Scientist: The target is the bacterial large ribosomal subunit protein uL6: MSRIGKRPIPIPDKVQVTLAGNQVSVKGPKGELSRELPVGVSVEQVDNMVVVNRDNDSRTSRERHGLCRTLVANMVDGVSSGFSKKLEIIGVGYRAQLKGKTLVMNLGYSNPVEMEPPEGITFEMEGKSNTTVIVSGISKELVGNTAARVRAARPPEPYKGKGVRYDGEQVRRKAGKSGKK

The starting minibinder is: DEYEEVIEFAEEYYSEEYVNLVKRIYELMIESGSDIPELFVGLLKSAEGSFDPDELKEILEFILEDEQ

Predicted starting complex, target first:
Amino acid sequence: MSRIGKRPIPIPDKVQVTLAGNQVSVKGPKGELSRELPVGVSVEQVDNMVVVNRDNDSRTSRERHGLCRTLVANMVDGVSSGFSKKLEIIGVGYRAQLKGKTLVMNLGYSNPVEMEPPEGITFEMEGKSNTTVIVSGISKELVGNTAARVRAARPPEPYKGKGVRYDGEQVRRKAGKSGKK
Amino acid sequence: DEYEEVIEFAEEYYSEEYVNLVKRIYELMIESGSDIPELFVGLLKSAEGSFDPDELKEILEFILEDEQ
Repeated sequence: MSRIGKRPIPIPDKVQVTLAGNQVSVKGPKGELSRELPVGVSVEQVDNMVVVNRDNDSRTSRERHGLCRTLVANMVDGVSSGFSKKLEIIGVGYRAQLKGKTLVMNLGYSNPVEMEPPEGITFEMEGKSNTTVIVSGISKELVGNTAARVRAARPPEPYKGKGVRYDGEQVRRKAGKSGKK
Repeated sequence: DEYEEVIEFAEEYYSEEYVNLVKRIYELMIESGSDIPELFVGLLKSAEGSFDPDELKEILEFILEDEQ
């Protein structure tokens, strides 16, 4: 396998890749994504693989190559398997629910925080809990950005850890305020 | 600057491995006079945790591929 073909991207069943100049489109069971790649890289389909190529072997060209290969791989995975991020809401009285597609969070503010999902994003509540939010979609970038916005509604505070955190996020805790109050 | 914001956030909330990989990739892009460090940082900022350490290792391998 040539160096340019290093790390080819397998095309899963029911995924179709369309290549037009520097435009890459992928279509799969979960949807369709399209992206324009920077000049200096190109994409081709070889058998059941997508190969990202670069114009030359300069360091800057290899940087574009590695980044763009990763982006294309995530597009293929997104339309095939999809991406999701899970967030936990911590705190007495803190909770979330869905109002239609809109995420409604009670986080100790005077009014609930309401967030409509961007196109391509779905909010879900896991199980019967009002404290676990799943952000799902086919764009890894959009899922990540949306999950970050959910967390930013009330990031974990350092004393009791109350707020919204990613599942498994380790929240640094400061020493509590004086116990004498 | 956006890079400093990304690193500060990552040092607080992500693994040391992740932070070291991001720093290494960014430093190589700056050393090479690359035209894409802003794109890389923008992707990290807009999609927190969108790259995992294995993906960052792959990017680093592409960057260093011919420097043996």

Colleague: All structures and binding changes here come from a computational model judging predicted interfaces, not from measurement.

Scientist: The first candidate has the binder substitutions M29I, S34D, I36M and E61M. M29 and S34 contact target E63, I36 lies against target E63, R64 and L67, and E61 has no regular partner. What happens?

Colleague: It ranks lower. I29 and M36 keep the old contacts, M61 reaches target I4, and D34 trades its hydrogen bond for a salt bridge to target R64. Losses elsewhere, including binder L39 against target L67, may outweigh the gains.

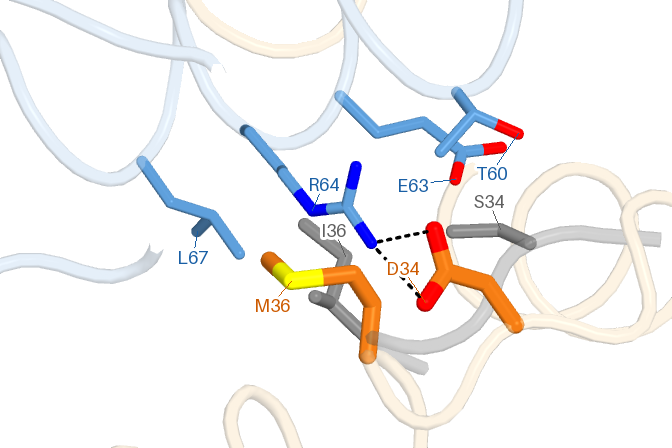
I36M and S34D near target E63, R64 and L67, with old side chains gray, new ones orange and target residues blue. Each close-up shows one of several predicted models, with close polar atoms joined by dashes; the text counts only contacts that most of the models share.

Scientist: Back on the starting design, what about E12D, F51Y, D66H and E67K? F51, in a loop, rests on target L67 and T70. The acids pair with target arginines: E12 with R172, D66 with R3, and E67 with R59 and R62.

Colleague: The modelled interface deteriorates sharply, leaving no reliable placement. Removing negative charge from the binder's tail plausibly weakens its attraction to those arginines.

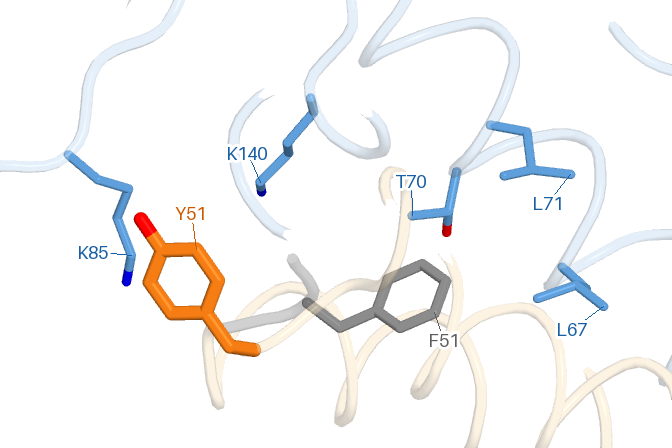
F51Y overlaid on the earlier pose, near target L67, T70 and L71.

Scientist: Next come Y13K, L28K, D35S and A47I. Y13 contacts target E169, L28 grazes target R59 and E63, D35 pairs with target R64, and A47 meets target E141.

Colleague: This is a much poorer predicted binder, with no dependable pose. Adding lysines and removing an acid may suit this arginine-rich surface badly.

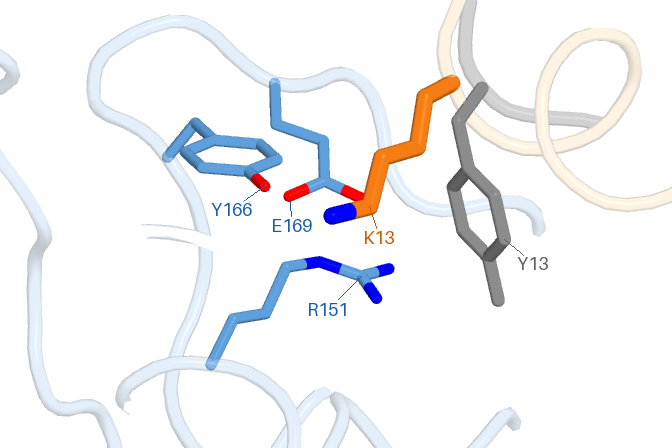
Y13K overlaid on the earlier pose, near target R151, Y166 and E169.

Scientist: And L28Q, S32Q, S46Y and E65W? Besides the marginal L28, these replace hydrogen bonds from S32 to target E63 and from the S46 backbone to target N145, and a salt bridge from E65 to target R54.

Colleague: The calculation disfavors them. The binder shifts, with Y46 against target E141 and G144, while Q32 only brushes the target and W65 finds no lasting partner. The added bulk seems not to repay the lost polar contacts.

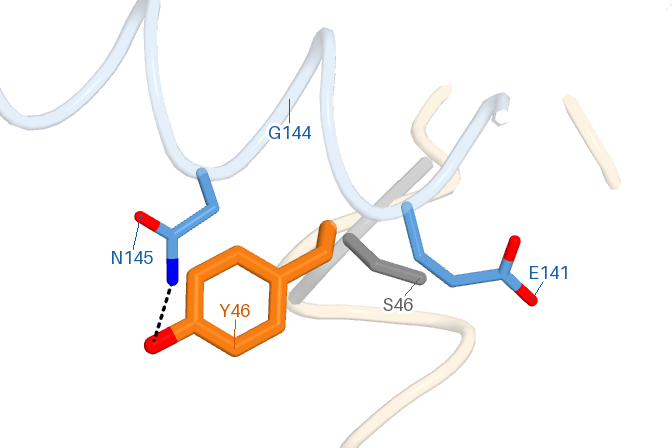
S46Y near target E141, G144 and N145, with the old binder overlaid on the new pose.

Scientist: What of I63L and D66E? I63, in the fourth helix, lies against target R59 and E63, and its backbone bonds to target R62. D66 pairs with target R3 but sits near target D57.

Colleague: The predicted effect is strongly negative, and the pose becomes uncertain. Both substitutions preserve chemical character, so shape or reach may matter here.

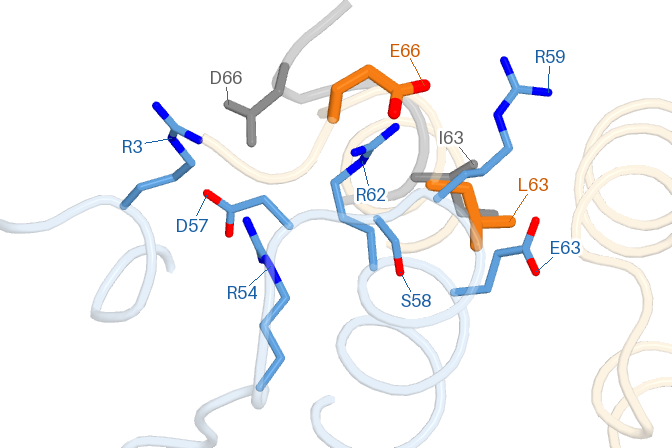
I63L and D66E overlaid on the earlier pose, near target R3, D57, R59, R62 and E63.

Scientist: Suppose D66E comes with S34T, E48V and E65D. S34 and E48 hydrogen-bond to target E63 and Y166, respectively, and E65 pairs with target R54.

Colleague: That ranks far lower, without a trustworthy pose. The tail keeps its charge, but swapping the lengths of its acids could misalign their salt bridges.

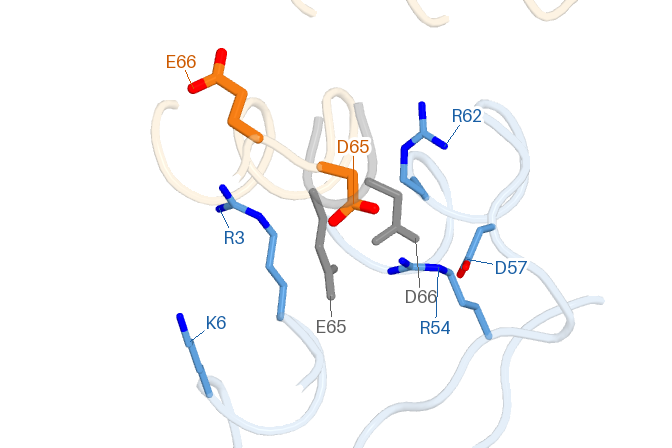
E65D and D66E near target R3, R54 and R62.

Scientist: Now M29S, L39M, E65K and D66S. M29 and L39, in the middle helices, touch target E63 and L67, respectively, while E65 and D66 pair with target R54 and R3.

Colleague: These are heavily disfavored, and the binder has no clear placement. A lysine facing arginine probably brings repulsion, and serine offers less packing surface than methionine.

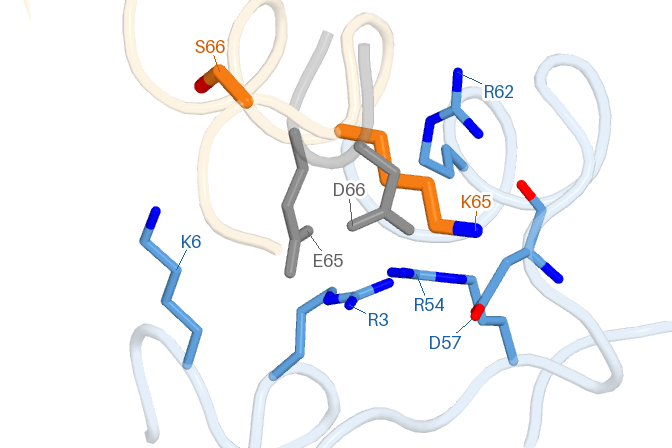
E65K and D66S overlaid on the earlier pose, near target R3, R54 and R62.

Scientist: How about L28A, E48P, D52T and L64M? E48 bonds to target Y166, L28 and L64 skim the area around target R59, and D52 has no consistent contact.

Colleague: The ranking is essentially unchanged, so the working design stays. P48 gives up the hydrogen bond, and the other new residues make only glancing contacts. Binder I36 gains target P38 while binder S50 loses target K140, so small changes may cancel.

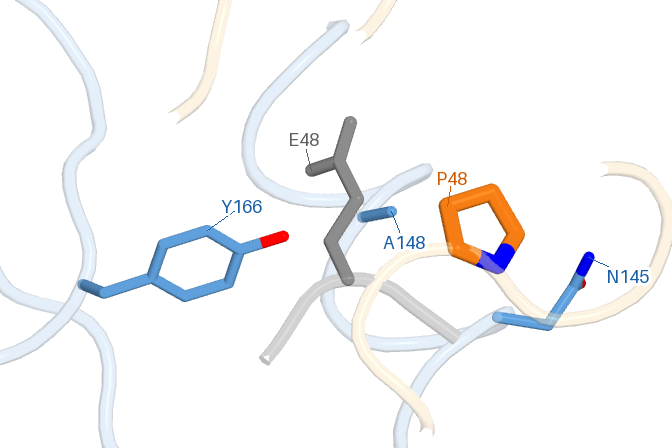
E48P near target N145, A148 and Y166.

Scientist: What if M29A accompanies I63L? Both original residues lie against target E63, and I63 also meets target R59 and R62.

Colleague: The candidate ranks much lower and lacks a credible pose. Thinner packing around target E63 could explain it. I63L is a recurring suspect, though never tested alone.

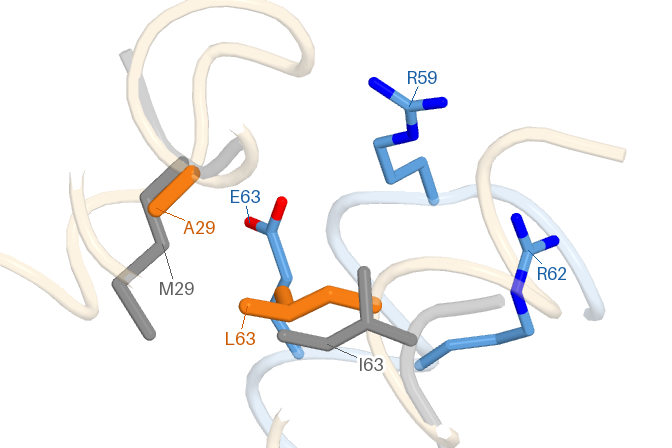
I63L and M29A overlaid on the earlier pose, near target R59, R62 and E63.

Scientist: Consider M29N, S32H, G49N and F62S. M29 and S32 contact target E63, G49 grazes target K85 and K140, and F62 covers target H65, G66 and R69.

Colleague: The modelled interface deteriorates severely, and no pose is convincing. Target G66 has no side chain, leaving room for a ring to lie against the helix, and serine probably cannot fill that space.

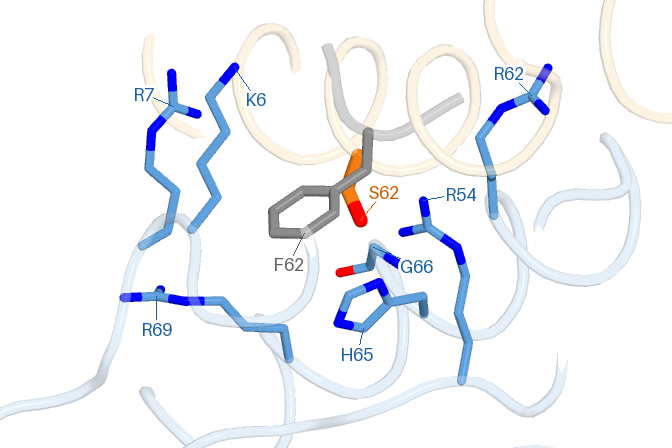
F62S overlaid on the earlier pose, near target H65, G66 and R69.

Scientist: Then E11K, F51D, D66E and E67M? E11 has no settled partner, F51 rests on target L67 and T70, and D66 and E67 pair with target R3, R59 and R62.

Colleague: This is a far poorer predicted binder, again without a secure placement. Aspartate brings charge to a largely nonpolar patch. As with the tyrosine earlier, added polarity may be unwelcome there, though the tail changes both times too.

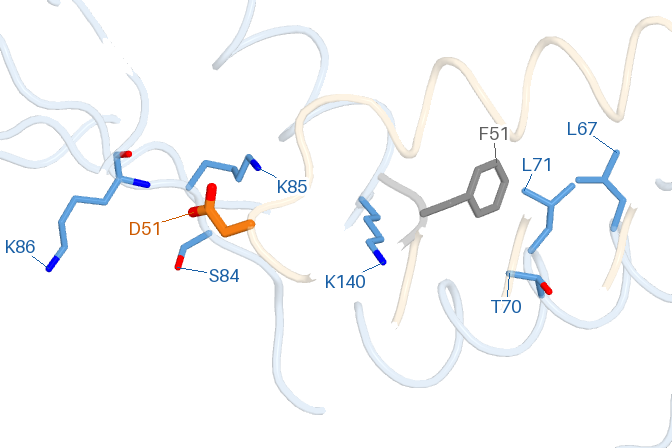
F51D overlaid on the earlier pose, near target L67, T70 and L71.

Scientist: What about S50A and E55D? S50 contacts target K140, partly through its backbone. E55, in the fourth helix, lies against target T70 and forms a salt bridge with K140.

Colleague: The modelled interface improves, and this becomes the working design. D55 keeps those contacts and adds a hydrogen bond to target N74. A50 moves against target E141 and binder F51 gains target L71, although binder E48 loses target Y166. The shorter acid may let this region sit more snugly, but the pair shares the credit.

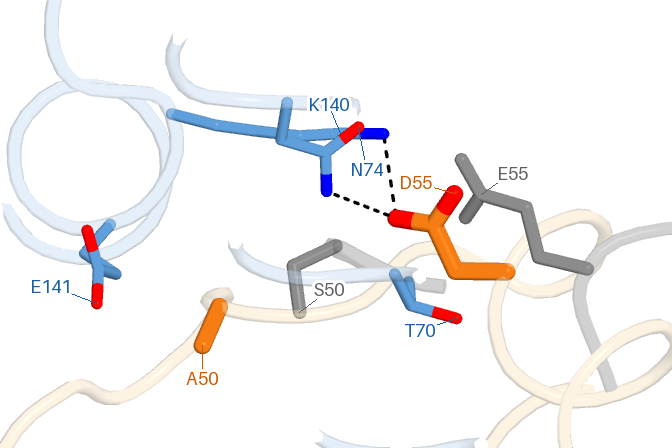
E55D and S50A near target T70, N74, K140 and E141.

Scientist: On that design, take E31W, D55K, F62W and E67F. E31 now just brushes target R59, D55 bonds to target N74 and K140, F62 fits around target G66, and E67 pairs with target R59 and R62.

Colleague: The calculation strongly disfavors it and gives no firm pose. K55 would face another lysine, F67 cannot form salt bridges, and tryptophan may crowd the phenylalanine's site.

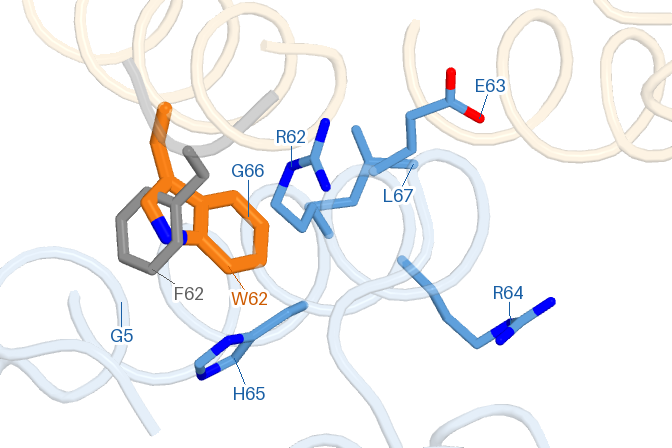
F62W overlaid on the earlier pose, near target G5, H65 and G66.

Scientist: And D55V with E67D? These change the partners of target T70, N74 and K140, and of target R59 and R62.

Colleague: The effect on predicted binding is sharply negative, with the placement unresolved. Valine cannot reproduce aspartate's polar bonds, and the shorter D67 may not reach its arginines.

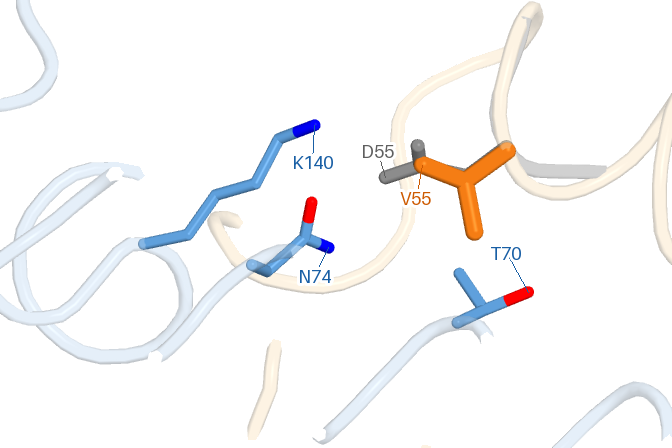
D55V overlaid on the earlier pose, near target T70, N74 and K140.

Scientist: Next, L43A and E67K. L43, in the third helix, now touches target L71, and E67 has its arginine salt bridges.

Colleague: It ranks lower. A43 merely grazes target E141 and K67 has no steady partner, suggesting losses of both hydrophobic contact and charge pairing. A pose survives, so E67K need not abolish it.

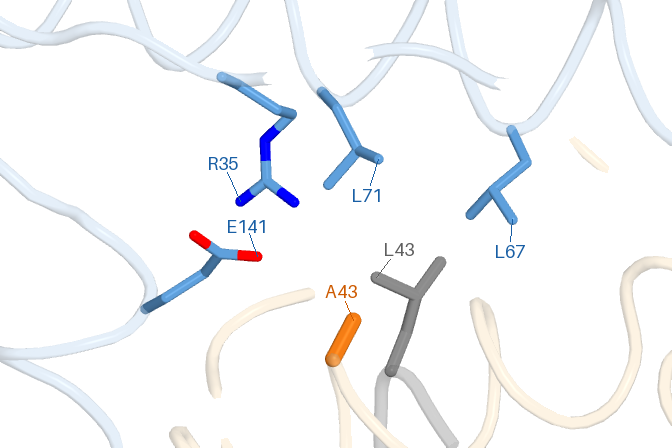
L43A near target L67, L71 and E141.

Scientist: What if L43A joins E12R, Y13W and E58R? L43 meets target L71. In the first helix, E12 now skims target R151 and Y13 touches target A152. E58 pairs with target R7 and R69.

Colleague: That makes a poorer predicted binder. W13 reaches target P155 and its backbone bonds to target R151, but R12, A43 and R58 hold no lasting contacts. Reversing the charge at binder position 58 is a likely cost.

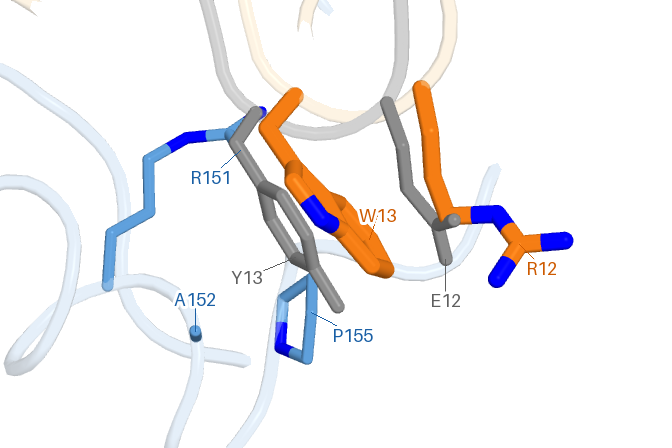
Y13W and E12R near target R151, A152 and P155.

Scientist: How do Y14F, I36V, L43I and I59A fare? Y14 lies on target A148, I36 on target E63 and R64, L43 on target L71, and I59 on target L67 and T70.

Colleague: They are disfavored. F14 keeps target A148 and V36 touches target T60 and E63, but I43 and A59 only brush target L71 and L67, respectively. Shrinking the fourth helix's isoleucine may leave that hydrophobic patch poorly covered.

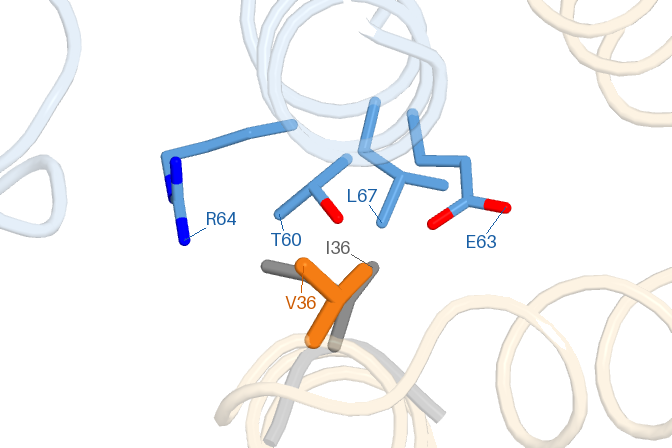
I36V near target T60, E63, R64 and L67.

Scientist: And I36V and L43I with S46A and E48P? I36 and L43 again start against target E63, R64 and L71. S46 now lacks a regular partner, and the E48 backbone bonds to target N145.

Colleague: This ranks higher and becomes the working design. The new residues touch little: V36 keeps target E63, I43 and P48 graze target L71 and N145, and A46 stays free. Elsewhere, binder Y13 gains target A148 and a backbone bond to target Y166, and binder Y14 hydrogen-bonds to target N145. The benefit may be indirect, with proline reshaping its loop. It also suggests Y14F or I59A hurt the previous candidate.

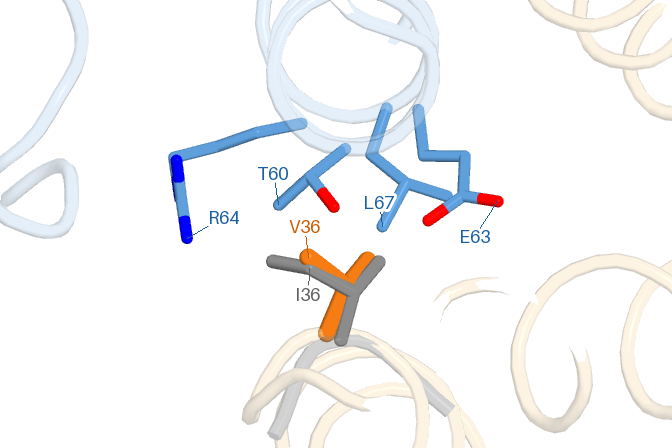
I36V beside target T60, E63, R64 and L67.

Scientist: Which design is best overall?

Colleague: That one, carrying I36V, L43I, S46A, E48P, S50A and E55D. It ranks far above the start, with a confidently predicted interface: DEYEEVIEFAEEYYSEEYVNLVKRIYELMIESGSDVPELFVGILKAAPGAFDPDDLKEILEFILEDEQ

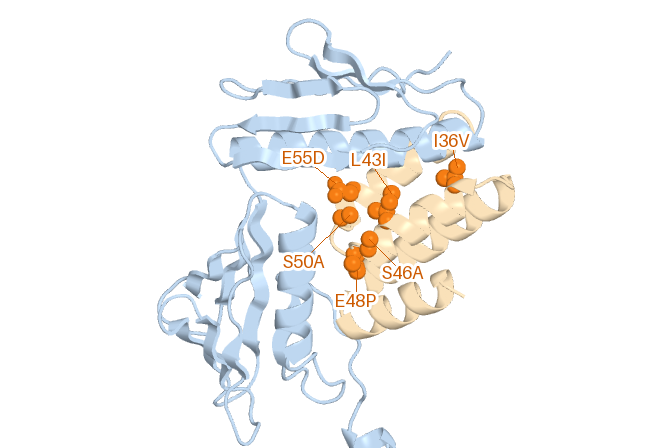
The final complex, with the target pale blue, the binder pale orange and side chains differing from the start as orange spheres.

Scientist: What does this target want from a binder?

Colleague: The predictions favor a hydrophobic center bordered by acids. Binder L39, F40, F51 and I59 gather around target L67, T70 and L71, M29 and I63 lie against target E63, and the F62 ring covers target G66. Binder Y13 and Y14 extend the interface to target A148, with the Y14 hydroxyl available for hydrogen bonding.

Around that center, they favor binder D55 for target N74 and K140, D35 for target R64, E58 for target R7 and R69, and E65 and E67 for target R54, R59 and R62. Binder positions 28 and 48 appear more tolerant.

They disfavor reversing those charges, shrinking the central hydrophobic residues, and replacing binder F51 or F62. Even conservative substitutions at binder I63 and D66 appear only in much poorer predicted binders. Since substitutions always come in groups, each of these preferences remains an inference.